# Reshaping a minibinder against a Hymenobacter rhodanese-like protein

The surface covered by the binder ran from an exposed strand edge, across a patch of nonpolar side chains, to the tail of the target, a rhodanese-like domain-containing protein from Hymenobacter. All structures and binding outcomes described here were predicted by computation, and none came from an experiment.

Target sequence: MVVLDVRTPEEFSTGHLRGAQNLNFRDPNFPSLLAGLDTTKTYVLYCASGNRSGKASVLMQEKGFRKLVNAGAYKDLKAAGVKTE

Starting minibinder, 83 residues: QIPVTKDNVRLVTLEPRSEDGKPTFVFILYARDKGGRLREFRLTANAQGEFYPEEDFSEEEIEEIREFLKEILEFFLEQLEDQ

Co-folded model of the target and the binder:
Amino acid sequence: MVVLDVRTPEEFSTGHLRGAQNLNFRDPNFPSLLAGLDTTKTYVLYCASGNRSGKASVLMQEKGFRKLVNAGAYKDLKAAGVKTE
Amino acid sequence: QIPVTKDNVRLVTLEPRSEDGKPTFVFILYARDKGGRLREFRLTANAQGEFYPEEDFSEEEIEEIREFLKEILEFFLEQLEDQ
Repeated sequence: MVVLDVRTPEEFSTGHLRGAQNLNFRDPNFPSLLAGLDTTKTYVLYCASGNRSGKASVLMQEKGFRKLVNAGAYKDLKAAGVKTE
Repeated sequence: QIPVTKDNVRLVTLEPRSEDGKPTFVFILYARDKGGRLREFRLTANAQGEFYPEEDFSEEEIEEIREFLKEILEFFLEQLEDQ
């Protein structure tokens, strides 16, 4: 299972879920960056509000990813007690 | 009526909650019916991994969804701050 933080690197550096990989949805190359990912794994995506992670989830489904979870907003995950670093 | 199964679920959305200082997670599943329309289904999970569906699911439907969501839930439970 892989946790993708699809926020900007600046947002990521201010705090992120423990063990999350940053993959910036606003990067013009975001679709090409997906090609480096293992499509057989489960991916959990989050961003600041859930909007970018929702859009990223739809794009990943179109590219053959099957096990996708939109986990929504970083602040809500942190408030629920999920470990951050 | 289309059964909710791991094979007909198009998207899972997780809404984390904190109730009385205890984590809970709401899973929102979107499955297509026979006409191709996305329908929304909700299940709440507690920190013990118990699921509380908001609508009637058959035991078979619950088991298939539970197995899929259990992997996700176990991951988030492992990531929780020590209580």

The binder's first strand made backbone hydrogen bonds from V12 and L14 to target N70. Its helix laid I72, F75 and F76 over the nonpolar patch, while the backbones of Q79 and E81 bonded to target K83 and G81, respectively. Each candidate was built on and compared with the baseline, the best design up to that point.

## 1. P16M+Q79F+L80E

The combination P16M+Q79F+L80E was predicted to diminish binding. Proline had rested against target D76 and L77, whereas methionine met A80. Binder F79 lay against target R18, V82 and K83 without the former backbone bond, and E80 lost leucine's contact with target V82. Binder E81 also lost its bond to target G81, suggesting a looser hold on the tail.

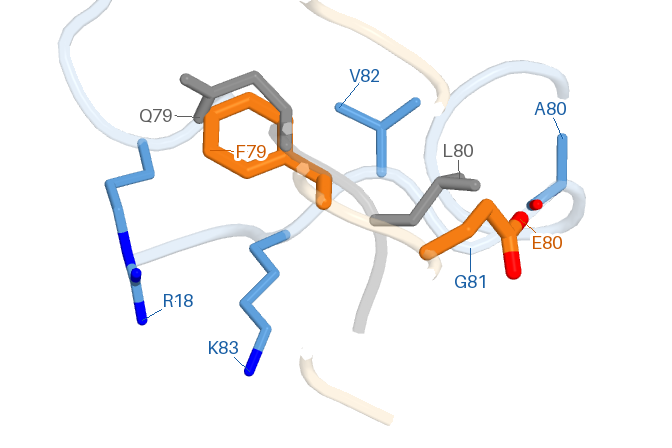
Q79F and L80E near target R18, V82 and K83, with old side chains gray, new ones orange and target residues blue. The close-ups each come from a single predicted structure, whose polar contacts are dashed; only those that persist from model to model count as bonds in the text.

## 2. R10S+V12L+L14T+Q79V

R10S+V12L+L14T+Q79V gave a poorer predicted binder. All four original residues had made backbone hydrogen bonds to the target, and the candidate could not be placed reliably. Such bonds do not involve side chains directly, but side chains can influence whether the backbone lines up to form them.

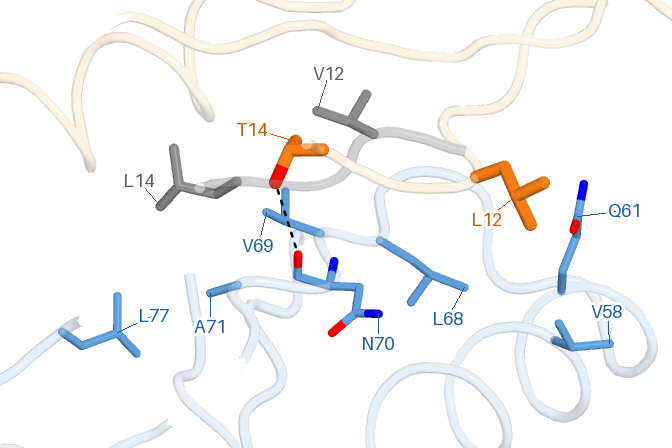
L14T and V12L beside target L68, V69, N70 and A71.

## 3. Q79E

Q79E alone left predicted binding about the same, and was not kept. Glutamate preserved the backbone bond to target K83 and added a salt bridge to target R18. The cost of drawing exposed charges away from water may have offset their attraction.

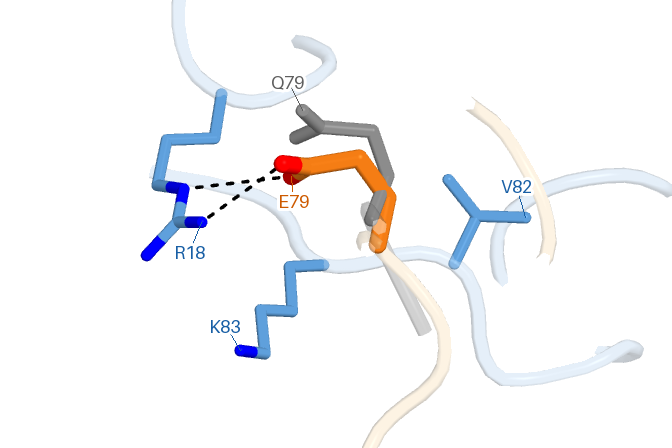
Q79E with target R18, V82 and K83.

## 4. L14Y

The single replacement L14Y was disfavored by the calculation. Leucine had touched target A71 while its backbone bonded to N70; with tyrosine, no dependable arrangement emerged. A larger ring with a polar tip may have fitted poorly so close to the paired strands.

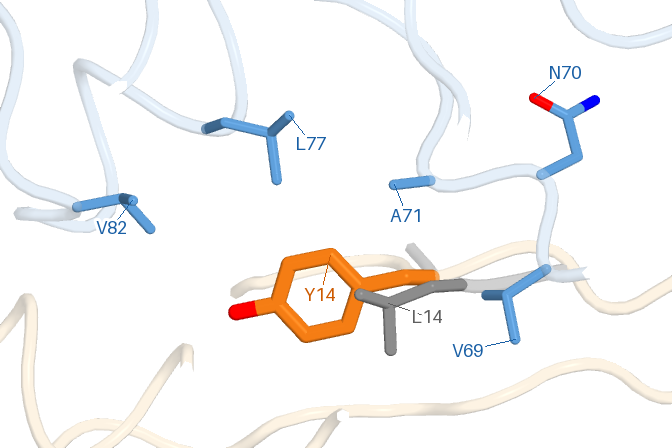
L14Y among target V69, N70, A71 and L77.

## 5. L11A+T13H+Q79E+L80E

With L11A+T13H+Q79E+L80E, predicted binding was essentially unchanged, and the baseline stood. Binder H13 settled against target N70, while A11 gave up faint contacts. Binder E79 lacked the backbone bond to target K83, and E80 lay against K83 instead of G81 and V82. New packing elsewhere, including binder F25 on target V82, may have balanced the losses.

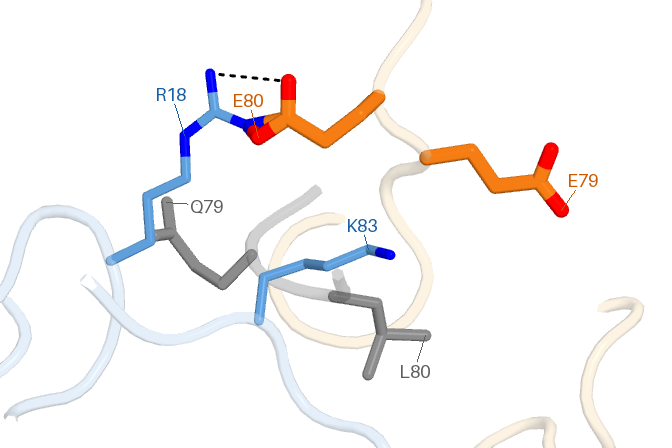
L80E and Q79E near target R18 and K83, with the old binder laid onto the new pose.

## 6. L14W+S18L+E78S+L80K

L14W+S18L+E78S+L80K brought a predicted loss. Binder L14 had contacted target A71, and L80 had covered target G81 and V82, but the new complex was too uncertain to interpret. The result echoed L14Y, although the accompanying replacements prevented blaming tryptophan alone.

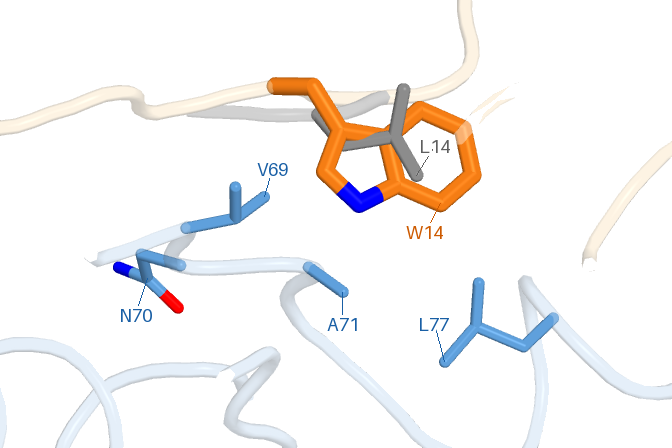
L14W beside target V69, N70, A71 and L77.

## 7. L14I+P16L+R17Q+E71R

Together, L14I+P16L+R17Q+E71R were predicted to destabilize the complex severely. They altered strand residues facing target A71, D76 and L77, and reversed a charge beside target M1. Isoleucine branches closer to the backbone than leucine and need not fit the same space, but without a trustworthy pose the cause remained open.

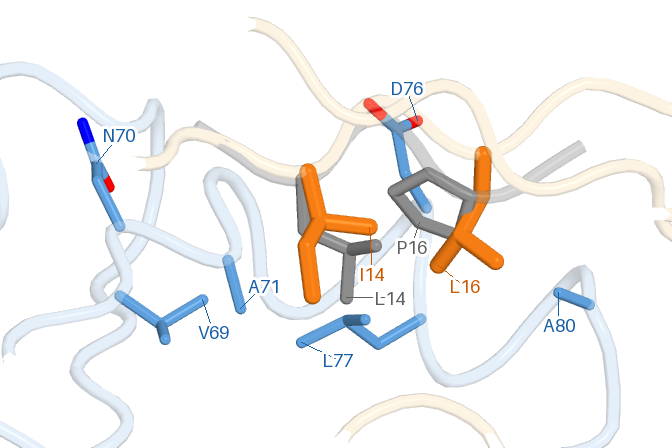
L14I and P16L with target N70, A71, D76 and L77.

## 8. P16E+E71L+E81R

P16E+E71L+E81R produced a large predicted loss. Binder P16 had lain against target D76, and E81 against target K83, so both replacements could have brought like charges together. Repulsion was only an inference, since the candidate found no convincing position on the target.

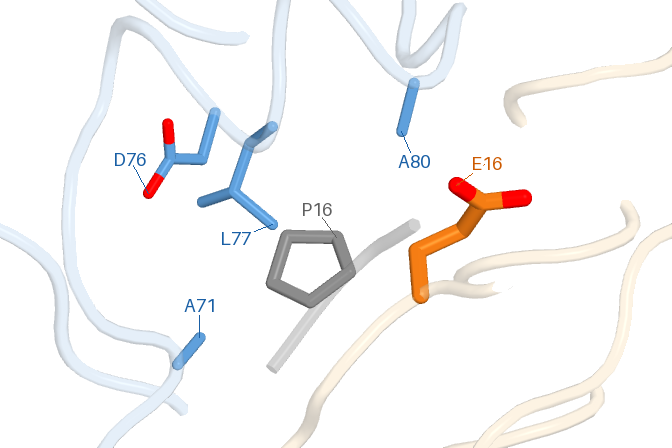
P16E near target A71, D76, L77 and A80.

## 9. L11I+V12N+P23W

L11I+V12N+P23W made no clear difference to predicted binding and was set aside. The binder shifted, and position 11, formerly peripheral, formed backbone bonds to target L68 and N70 and contacted V69. Binder N12 still bonded to target N70 but lost valine's packing on V69, while W23, like proline, only grazed target A80. The contacts seemed to have been redistributed without net benefit.

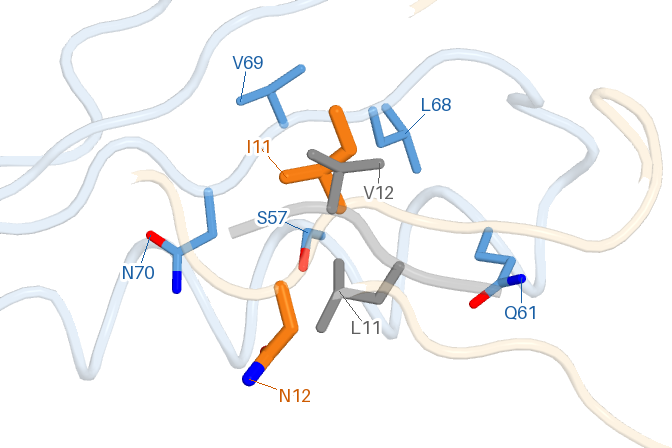
L11I and V12N along target Q61, L68, V69 and N70.

## 10. K6D+R10I+S18N+Q79E

The combination K6D+R10I+S18N+Q79E was predicted to boost binding and became the baseline. Binder D6 came within light contact of target R66 and K67, I10 kept the backbone bond to target Q61, and N18 brushed target A79 and A80. Binder E79 formed the salt bridge to target R18.

Because Q79E alone had been neutral, the other replacements probably contributed. Removing positive charges near target R66 and K67 may have helped, but no candidate isolated that effect.

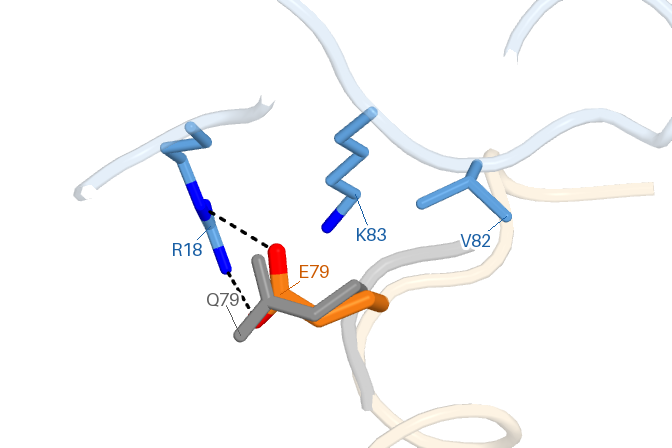
Q79E beside target R18, V82 and K83.

## 11. D6N+F25M+L80Q+E81H

D6N+F25M+L80Q+E81H was strongly disfavored by the calculation. Binder H81 lost both glutamate's packing and its backbone bond to target G81, and E79 lost its bond to target K83. Binder N6 and M25 made no lasting contact, and Q80 only skimmed the tail. Release of the target's tail offered a plausible explanation.

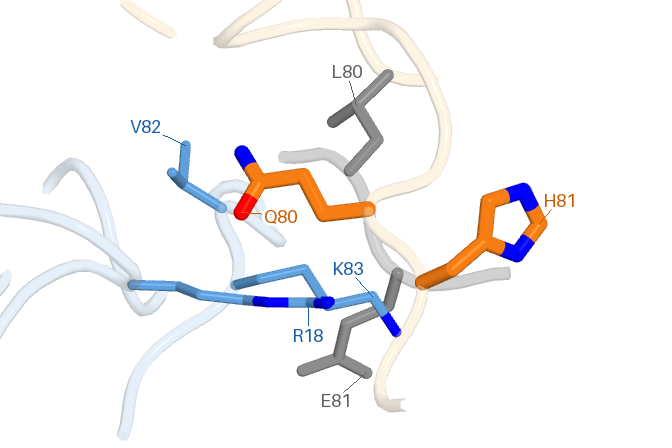
L80Q and E81H near target R18, V82 and K83, with the old binder superimposed on the new pose.

## 12. E78W

E78W on its own resulted in a predicted loss. Glutamate had lightly touched target K83, whereas tryptophan found no steady partner, and binder E81 stopped packing against target G81. The replacement may have removed a useful attraction to lysine while leaving a large ring exposed.

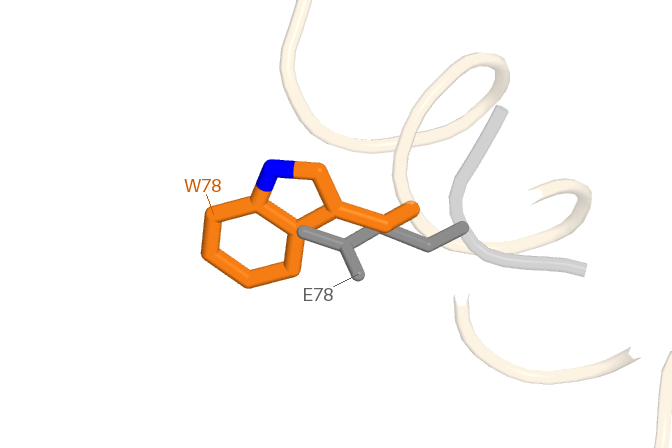
E78W, with no target residue close enough to be drawn.

## 13. V9P

The single replacement V9P was predicted to stabilize the complex and was carried forward. Valine had scarcely reached target Q61 and R66, but proline nestled against both. Binder I10 exchanged its bond to target Q61 for backbone bonds to R66 and L68, and L11 gained contact with target L68, although V12 lost its packing on target V69. Proline restricts backbone rotation, and here it probably shaped the loop so that the following strand could pair over a longer stretch.

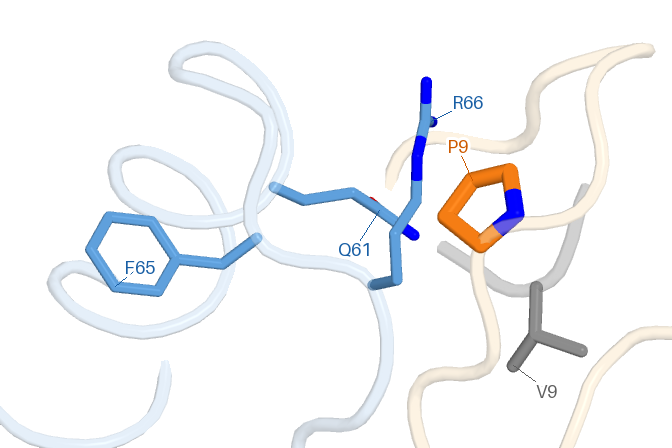
V9P with target Q61, F65 and R66, the old binder overlaid on the new pose.

## 14. P3A+R17S+E79Y

P3A+R17S+E79Y yielded a far poorer predicted binder. Binder P3 and R17 had made little or no contact, whereas E79 had paired with target R18, a salt bridge tyrosine could not supply. Yet uncharged glutamine had earlier served about as well as glutamate, and with no reliable pose, the size of the loss went unexplained.

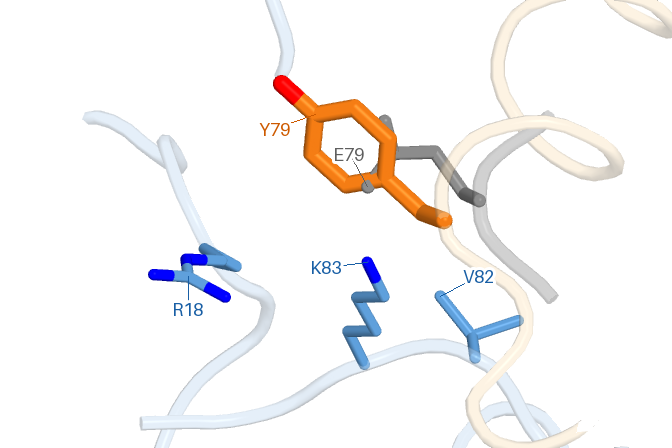
E79Y near target R18, V82 and K83.

## 15. R17N+I72W+E81I

R17N+I72W+E81I was predicted to diminish binding sharply. Binder I72 had sat on target V69, and E81 had held the tail. No credible complex emerged, so crowding of the nonpolar patch by tryptophan was just one possibility, alongside the loss of negative charge near target K83.

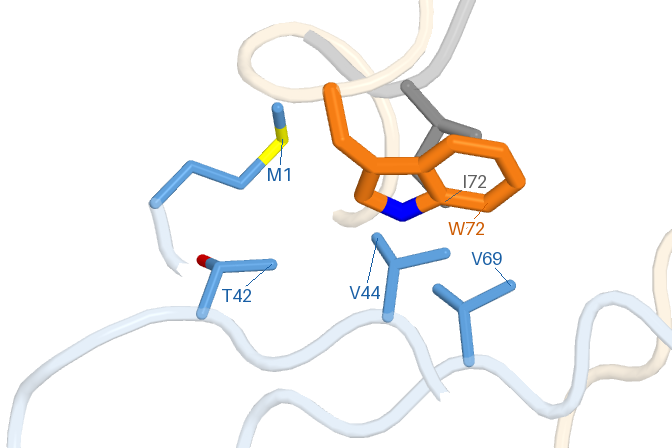
I72W among target M1, T42, V44 and V69.

## 16. P16I+L80I+D82N

P16I+L80I+D82N delivered a predicted gain and became the baseline. Binder I16 kept proline's contacts with target L77 and A80 but left charged D76. Binder I80 covered target G81 and V82 as leucine had, and N82 stayed clear of the interface. Elsewhere, binder L14 gained packing on target V69, and N18 hydrogen-bonded to the backbone of target A80. Isoleucine favors strand geometry and may have seated this segment better, though its effect was not isolated.

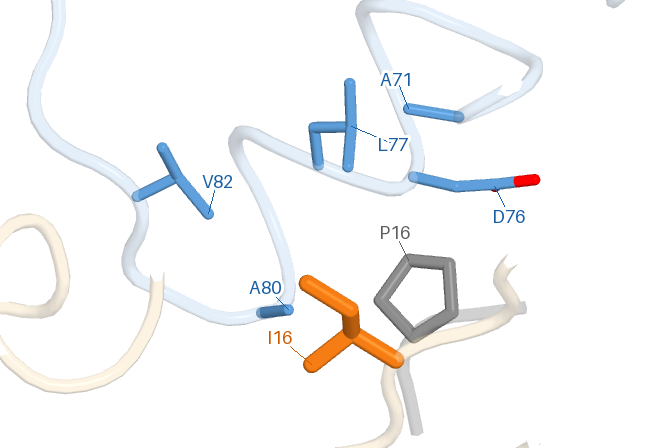
P16I beside target D76, L77, A80 and V82.

## What the target wanted from a binder

The best design carried K6D+V9P+R10I+P16I+S18N+Q79E+L80I+D82N and was a far better predicted binder than the start.

Final sequence: QIPVTDDNPILVTLEIRNEDGKPTFVFILYARDKGGRLREFRLTANAQGEFYPEEDFSEEEIEEIREFLKEILEFFLEEIENQ

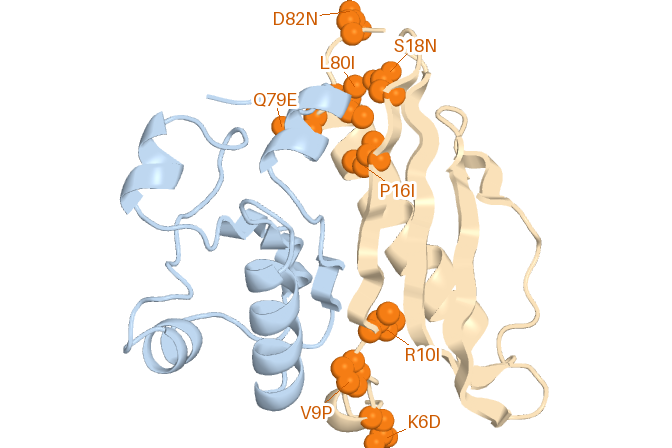
The whole final complex, with the target pale blue, the binder pale orange and side chains that differ from the start as orange spheres.

The predictions favored a binder strand paired through the backbones of positions 10, 12 and 14 with target R66, L68 and N70, preceded by proline at 9. The preferred strand had leucine at 11 and 14, isoleucine at 16 against target L77 and A80, and a hydrogen-bonding asparagine at 18.

On the binder's helix, F68, I72, F75 and F76 supplied nonpolar cover for target M1, V3, V44, V69 and V82, although the phenylalanines were never varied, and E71 bonded to target T42. At the tail, the favored design flanked an aliphatic residue at binder position 80 with E79 and E81, whose backbones bonded to target K83 and G81.

The clearest things to avoid were tyrosine at binder position 14 and tryptophan at 78, each disfavored alone. Other replacements of L14, changes to E71 or E81, glutamate at 16, tryptophan at 72 and aromatic rings at 79 also accompanied predicted losses, but only in combinations. Overall, the calculations favored extended backbone pairing and compact nonpolar packing over added bulk.